Engineer: A tryptophan lies on a strand of the target, a class I SAM-dependent methyltransferase from Bacillales, facing a nanobody binder.
The target sequence is MPQDTETERVDLTAMPYADETFDAVICSHVLEHITEDHKAMTELCRVLKPGGWSILQVPIALNFEEILEDPTVTSPQARKEHFGQDDHVRIYNRKGFVGRLEAAGFHIVLFNLAEKYGVEEANLYGLSEKDTLYIGTKKTVPAQ
The starting binder is EVQLVESGGGLVQAGGSLRLSCVASGITSHLIFMAWYRQPPGNERDWVATIIVEEEFYADSVKGRFTVSRDNAKNTLYLQMNSLEPEDTATYYCWDYMRKIWGQGTLVTVSS

Backbone model:
């Protein structure tokens, strides 16, 4: 069954599930709130079955060359000023986001739906011309 | 309103093949984020296969035997099922991840 993390009250850095429990995981607009995103990404990969898949979405700053994060920025006001939202702890760039996911064990495929199906189609899914869909699979030996 | 209707189920002998269809109506866009699930008699609904844009994913139990595909011109999702086994007996459902709707199901019975 599909699982969606946006309504779950589960600590993504230490999920109470066995290895390889889920066929699919959708994690949308969560990772930018988690200080230890590496742990959360490792856990998301751990709970996927071999050949399982995920949709992994965060706000992406395409013009950034690095992920913007500063662990000393902890108050809601400082986070809003630094990251644009009072509960965000970073702003991802694309290379950084994909790189962290790959280090956690994902293989990432990117699609621009507007390029593939036209901007009107992408807009029906809340995606603009510049937005990218991130699809992750659990890395498996050479079946990529 | 968007509706999904499955068809193509039936009784088939083990080793046989069936092709299921899931036709979408009331849709003005493509079937991009779709899956097949199945519910064996007296059991929970299990994931079978997923097609996301052009990426296909399969449960281990059906890899190499089942193929998911899509015909956008007909707003139809397909599941080609080959080398069927009695354990494949189930009601098969299509699922639209983005619209969060299920089809009504089509029964597949595989006899030994």
């Amino acid at each position: 069954m599909p699982q969606d993390t946006e309504t779950e009250r589960v600590d993504l850095t230490a999920m109470p599930y066995a290895d390889e429990t889920f066929d699919a995981v959708i994690c949308s607009h969560v990772l930018e709130h988690i200080t230890e995103d590496h742990k959360a990404m490792t856990e998301l990969c751990r709970v996927l079955k071999p050949g399982g898949w995920s949709i992994l979405q965060v706000p992406i700053a395409l013009n950034f060359e690095e992920i913007l994060e500063d662990p000393t920025v902890t108050s809601p006001q400082a986070r809003k000023e630094h990251f644009g939202q009072d509960d965000h702890v970073r702003i991802y760039n694309r290379k950084g986001f994909v790189g962290r996911l790959e280090a956690a064990g994902f293989h990432i495929v990117l699609f621009n739906l507007a390029e593939k199906y036209g901007v009107e189609e992408a807009n029906l899914y809340g995606l603009s011309e510049k937005d990218t869909l991130y699809i992750g699979t659990k890395k498996t030996v050479p079946a990529q | 309103e968007v509706q999904l209707v499955e068809s193509g189920g039936g009784l088939v002998q083990a080793g046989g093949s069936l092709r299921l269809s899931c036709v979408a109506s009331g849709i003005t866009s493509h079937l991009i984020f779709m899956a097949w699930y199945r519910q064996p008699p007296g059991n929970e609904r299990d994931w079978v296969a997923t097609i996301i844009v052009e990426e296909e994913f399969y449960a281990d139990s059906v890899k190499g035997r089942f193929t998911v595909s899509r015909d956008n011109a007909k707003n139809t999702l397909y599941l080609q099922m080959n080398s069927l086994e009695p354990e494949d007996t189930a009601t098969y459902y299509c699922w639209d991840y983005m619209r969060k709707i299920w089809g009504q199901g089509t029964l597949v019975t595989v006899s030994s």

Analyst: That is the target's Trp53. Numbering is sequential along each chain, with no antibody scheme. All structures and binding effects here are computed rather than measured, and could be mistaken.

Engineer: Does the binder mutation K100R tend to improve or spoil binding?

Analyst: It is predicted to do neither, so the start remains the running best. Lys100 in CDR3 forms a salt bridge with the target's Asp4, while arginine finds no steady partner. That bridge may contribute little.

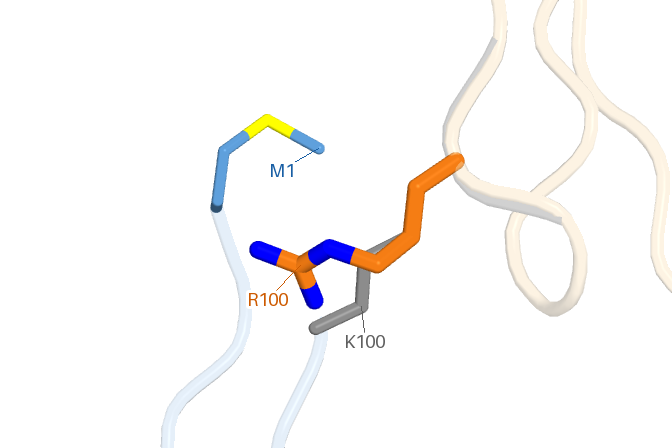
K100R near target Met1, with the old side chain gray, the new one orange and target residues blue. Each close-up shows one of several predicted models, with close polar atoms joined by dashes; the discussion ignores those that don't recur across predictions.

Engineer: Suppose F33I+V53S were present. Would this be a poorer binder?

Analyst: Yes, a poorer one in prediction, with no reliable pose. Phe33 in CDR1 sits against the target's Ile55, Tyr125 and Leu133, and Val53 in CDR2 against its Phe111. Both mutations probably sacrifice hydrophobic packing, but their effects cannot be separated.

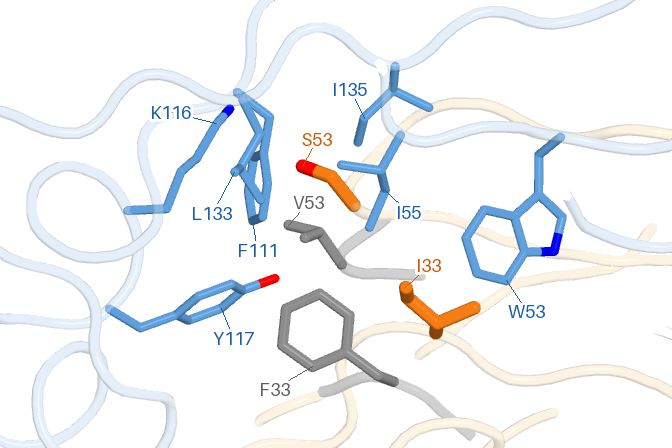
F33I+V53S near target Trp53, Ile55, Phe111 and Leu133.

Engineer: Would F57K+Y97M strengthen the grip?

Analyst: No, the modelled grip weakens and the placement becomes uncertain. Phe57 in CDR2 and Tyr97 in CDR3 both touch the target's Trp53, and Phe57 also meets its Thr137. Losing a ring or bringing a charge to this surface could be responsible.

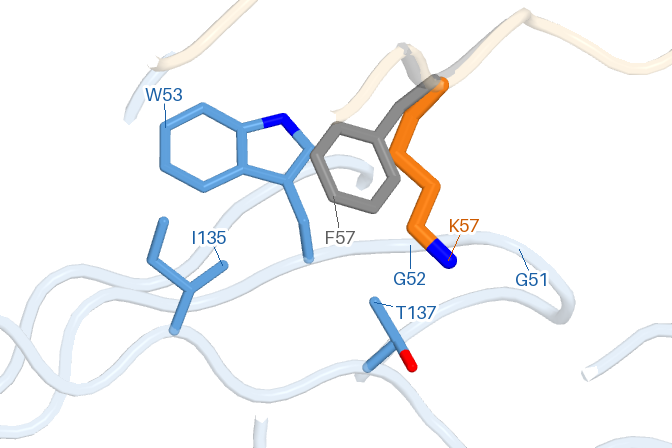
F57K near target Gly51, Trp53 and Thr137.

Engineer: Does E55D help or hurt?

Analyst: It is predicted to hurt badly, leaving no dependable pose. Glu55 in CDR2 lies on the target's Val109 and Phe111. Aspartate keeps the charge but is a carbon shorter, which may draw that charge too near the nonpolar patch.

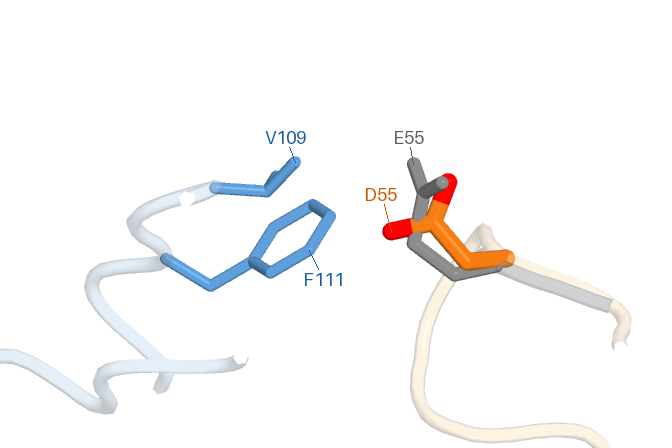
E55D near target Val109 and Phe111.

Engineer: With S29H, would binding be poorer?

Analyst: No, it is expected to be about as good, and serine stays. Ser29 in CDR1 touches Glu121 on a target helix. Histidine also reaches neighboring Leu124, apparently to no benefit.

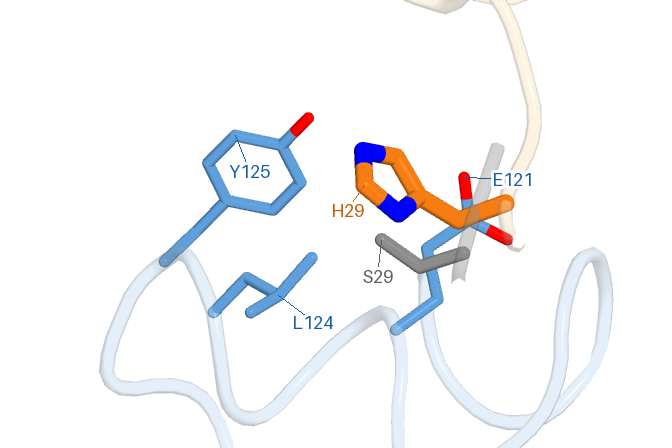
S29H near target Glu121, Leu124 and Tyr125.

Engineer: Would F33E+F57V tighten the hold?

Analyst: No, the computed hold is far weaker, and the binder has no clear placement. Glutamate puts a charge where Phe33 meets hydrophobic target residues, and valine has less reach than Phe57 toward the target's Trp53. Either could be costly.

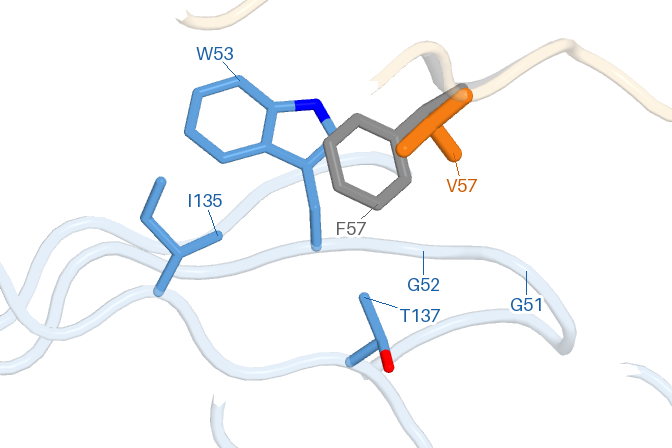
F57V near target Gly51, Trp53 and Thr137.

Engineer: Is I32E likely to improve or spoil binding?

Analyst: It spoils predicted binding and leaves the pose in doubt. Ile32 in CDR1 rests on the target's Tyr117, Glu121 and Tyr125. Glutamate would cover those rings poorly and may repel Glu121.

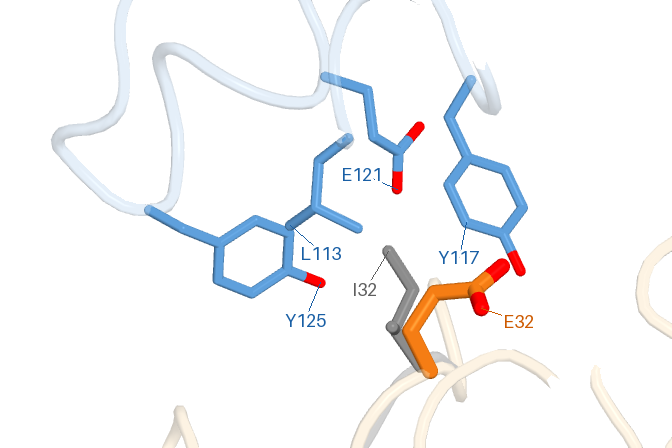
I32E near target Tyr117, Glu121 and Tyr125.

Engineer: Suppose we have I32L+Y97W. Is the binder poorer?

Analyst: No, it is predicted to be better, and this becomes the running best. Leu32 keeps the target's Tyr117 and Glu121 but leaves Tyr125. Trp97 retains tyrosine's contact with target Trp53 and extends to Asp23 and Ala24. The binder's Phe33 also gains Trp53, and its Val53 gains Leu113. This trial alone cannot divide the credit.

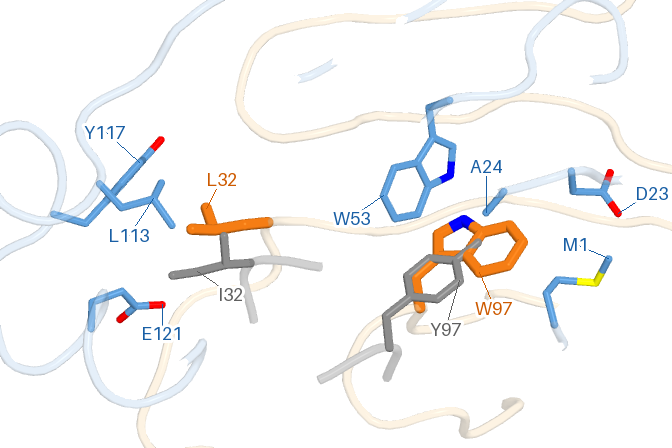
I32L+Y97W near target Asp23, Ala24, Trp53, Tyr117 and Glu121.

Engineer: Would adding E54M strengthen the grip?

Analyst: No, it greatly weakens the modelled grip, and no trustworthy pose emerges. Glu54 in CDR2 leans on the target's Phe111 and forms a salt bridge with its Lys116. Methionine cannot pair with that charge, a likely cause.

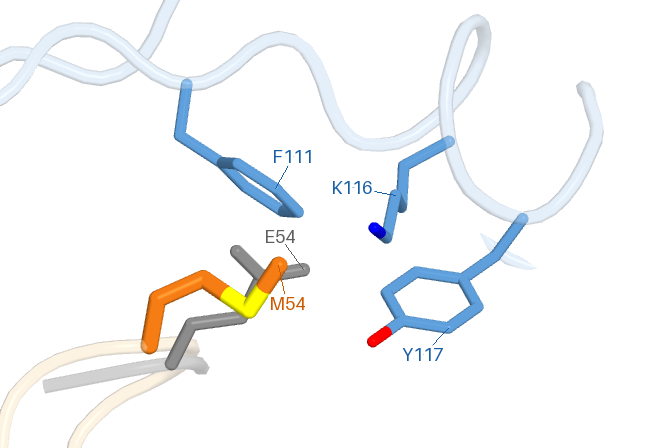
E54M near target Phe111, Lys116 and Tyr117.

Engineer: Does the reversion W97Y improve or spoil things?

Analyst: It spoils predicted binding, so tryptophan stays. Tyrosine holds target Trp53 but loses Asp23 and Ala24, although the binder's Val53 picks up Tyr117. Since Leu32 is unchanged, this isolates a benefit from Trp97, probably through its broader ring.

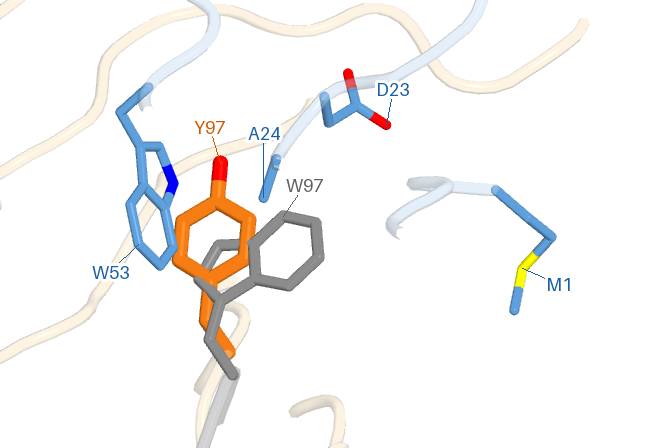
W97Y near target Asp23, Ala24 and Trp53.

Engineer: If F33Y were present, would the binder be poorer?

Analyst: Yes, far poorer by prediction, with its position unresolved. Phe33 now nestles among the target's Trp53, Tyr125 and Leu133. Tyrosine adds only a hydroxyl, so this pocket probably lacks room or a hydrogen-bond partner for it.

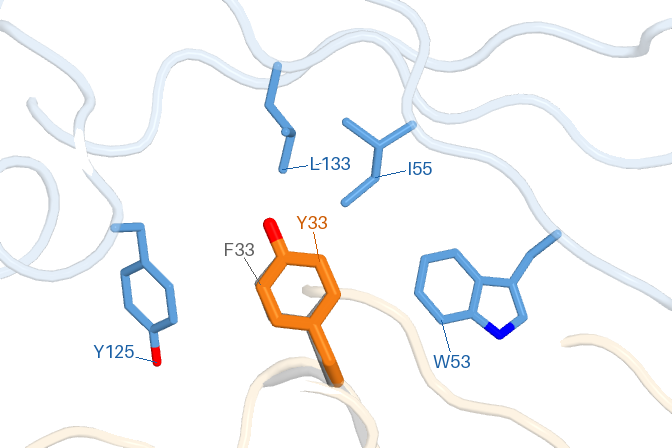
F33Y near target Trp53, Ile55, Tyr125 and Leu133.

Engineer: Would E54Q give a firmer hold?

Analyst: No, the expected hold is weaker. Glutamine still touches the target's Phe111 and Lys116, but the salt bridge is gone. With shape nearly unchanged, this points to the charge. Its polar tip may explain why it suffers less than methionine.

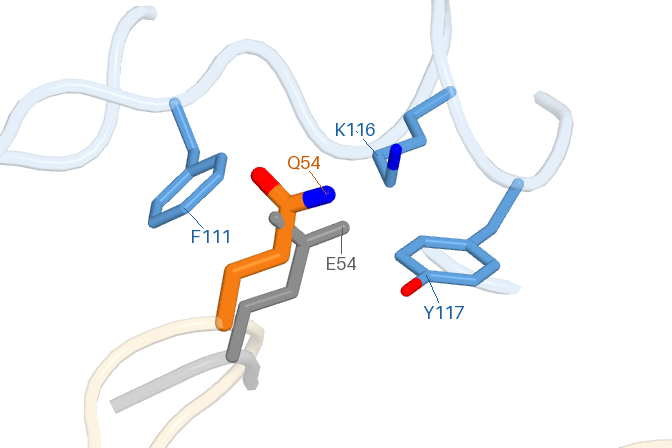
E54Q near target Phe111, Lys116 and Tyr117.

Engineer: Does M98F tend to help or harm binding?

Analyst: It helps in the prediction and joins the running best. Both side chains at this CDR3 position contact the target's Tyr125, and a rigid ring may fit against it better than flexible methionine. The binder's Leu32 also gains target Leu113.

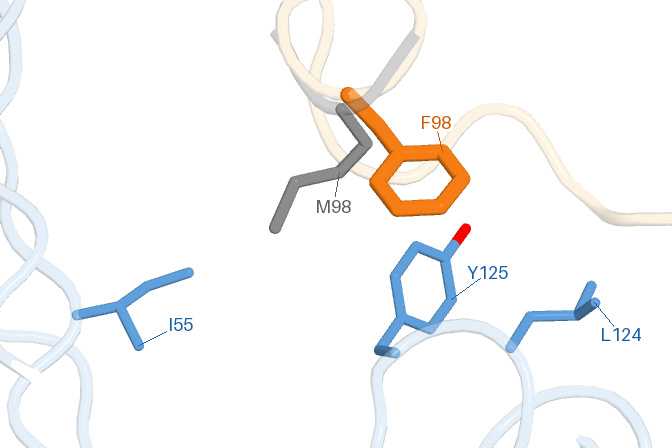
M98F near target Ile55, Leu124 and Tyr125.

Engineer: Suppose S29F were added. Would binding suffer?

Analyst: Yes, predicted binding is poorer. Ser29 now only grazes the target's Glu121, Leu124 and Tyr125. Phenylalanine presses on Glu121 and Leu124, while the binder's Leu32 loses Glu121. Histidine reaches the same residues without harm, so the contacts do not fully explain this.

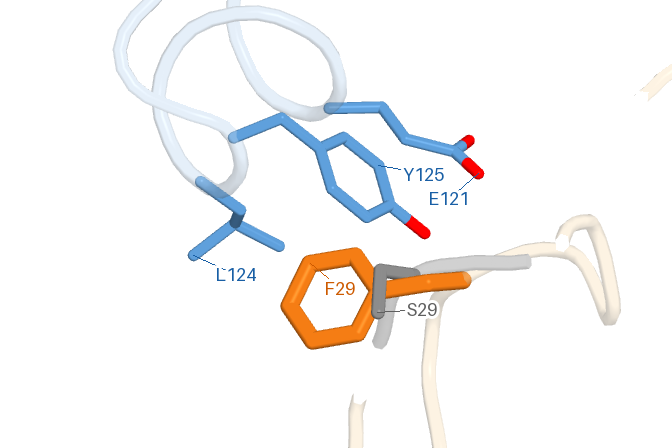
S29F near target Glu121, Leu124 and Tyr125.

Engineer: Would F57M strengthen the grip?

Analyst: Yes, it greatly strengthens the modelled grip and is carried forward. In the running best, Phe57 meets only the target's Thr137, whereas methionine also reaches Gly51 and Trp53. A flexible, uncharged chain may follow this surface better than a ring. The gain comes even though the binder's Leu32 loses Glu121 and its Phe33 loses Ile55.

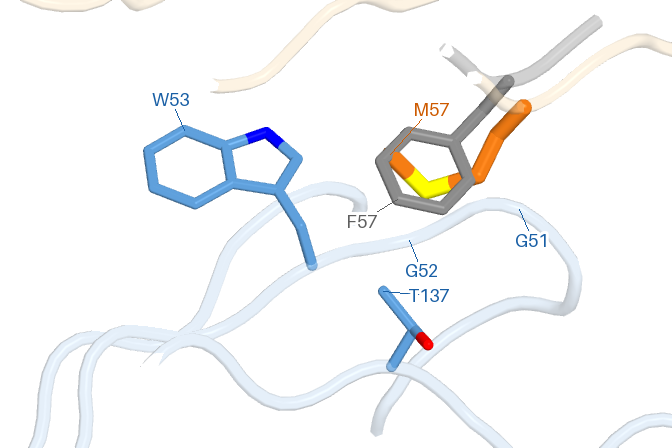
F57M near target Gly51, Trp53 and Thr137.

Engineer: Does E55F+K100R improve or spoil binding?

Analyst: It severely spoils predicted binding. Phe55 keeps glutamate's contact with the target's Val109 and adds His107 and Thr137. Arg100 preserves the salt bridge to target Asp4, and the binder's Ser29 loses Glu121. The earlier neutral K100R casts suspicion on Phe55, but this trial does not isolate it, and the contacts offer no clear cause.

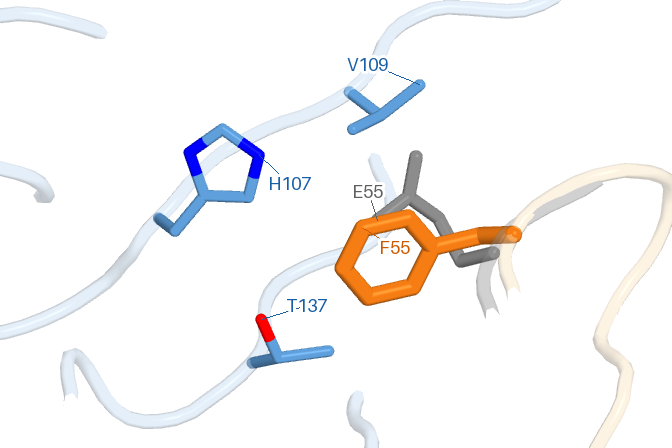
E55F near target His107, Val109 and Thr137.

Engineer: Which design is best overall?

Analyst: The one carrying I32L+F57M+Y97W+M98F, predicted to bind far better than the start, with a confidently modelled interface.
Its sequence is EVQLVESGGGLVQAGGSLRLSCVASGITSHLLFMAWYRQPPGNERDWVATIIVEEEMYADSVKGRFTVSRDNAKNTLYLQMNSLEPEDTATYYCWDWFRKIWGQGTLVTVSS

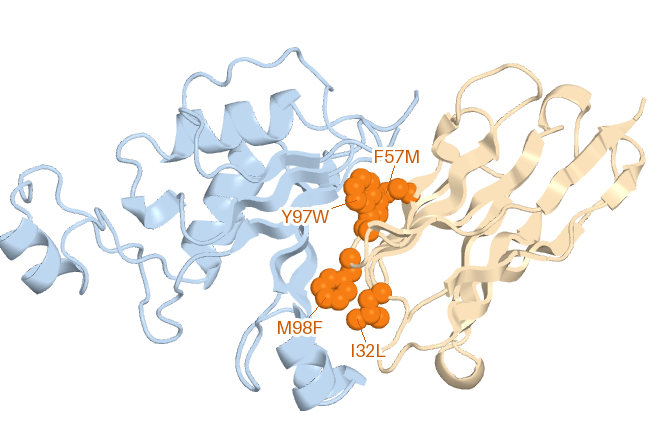
The whole final complex, with the target pale blue, the binder pale orange and side chains that differ from the start as orange spheres.

Engineer: What does this target want from a binder?

Analyst: The predictions favor nonpolar packing around the target's Trp53, supplied by the binder's Phe33, flexible Met57 and broad Trp97. On the target helices, they favor Phe98 against Tyr125 and an aliphatic side chain at binder position 32. The binder's His30 hydrogen-bonds to target Glu121 and its Ile52 touches Trp53 and Ile135, though neither is varied.

Binder position 54 does best with a negative charge facing target Lys116, and position 55 with glutamate beside Val109. Position 100 tolerates lysine or arginine in the starting design. The predictions discourage a hydroxyl on Phe33, an acid at 32, a neutral residue at 54, a shorter acid at 55 and phenylalanine at 29, where extra contact brings no gain.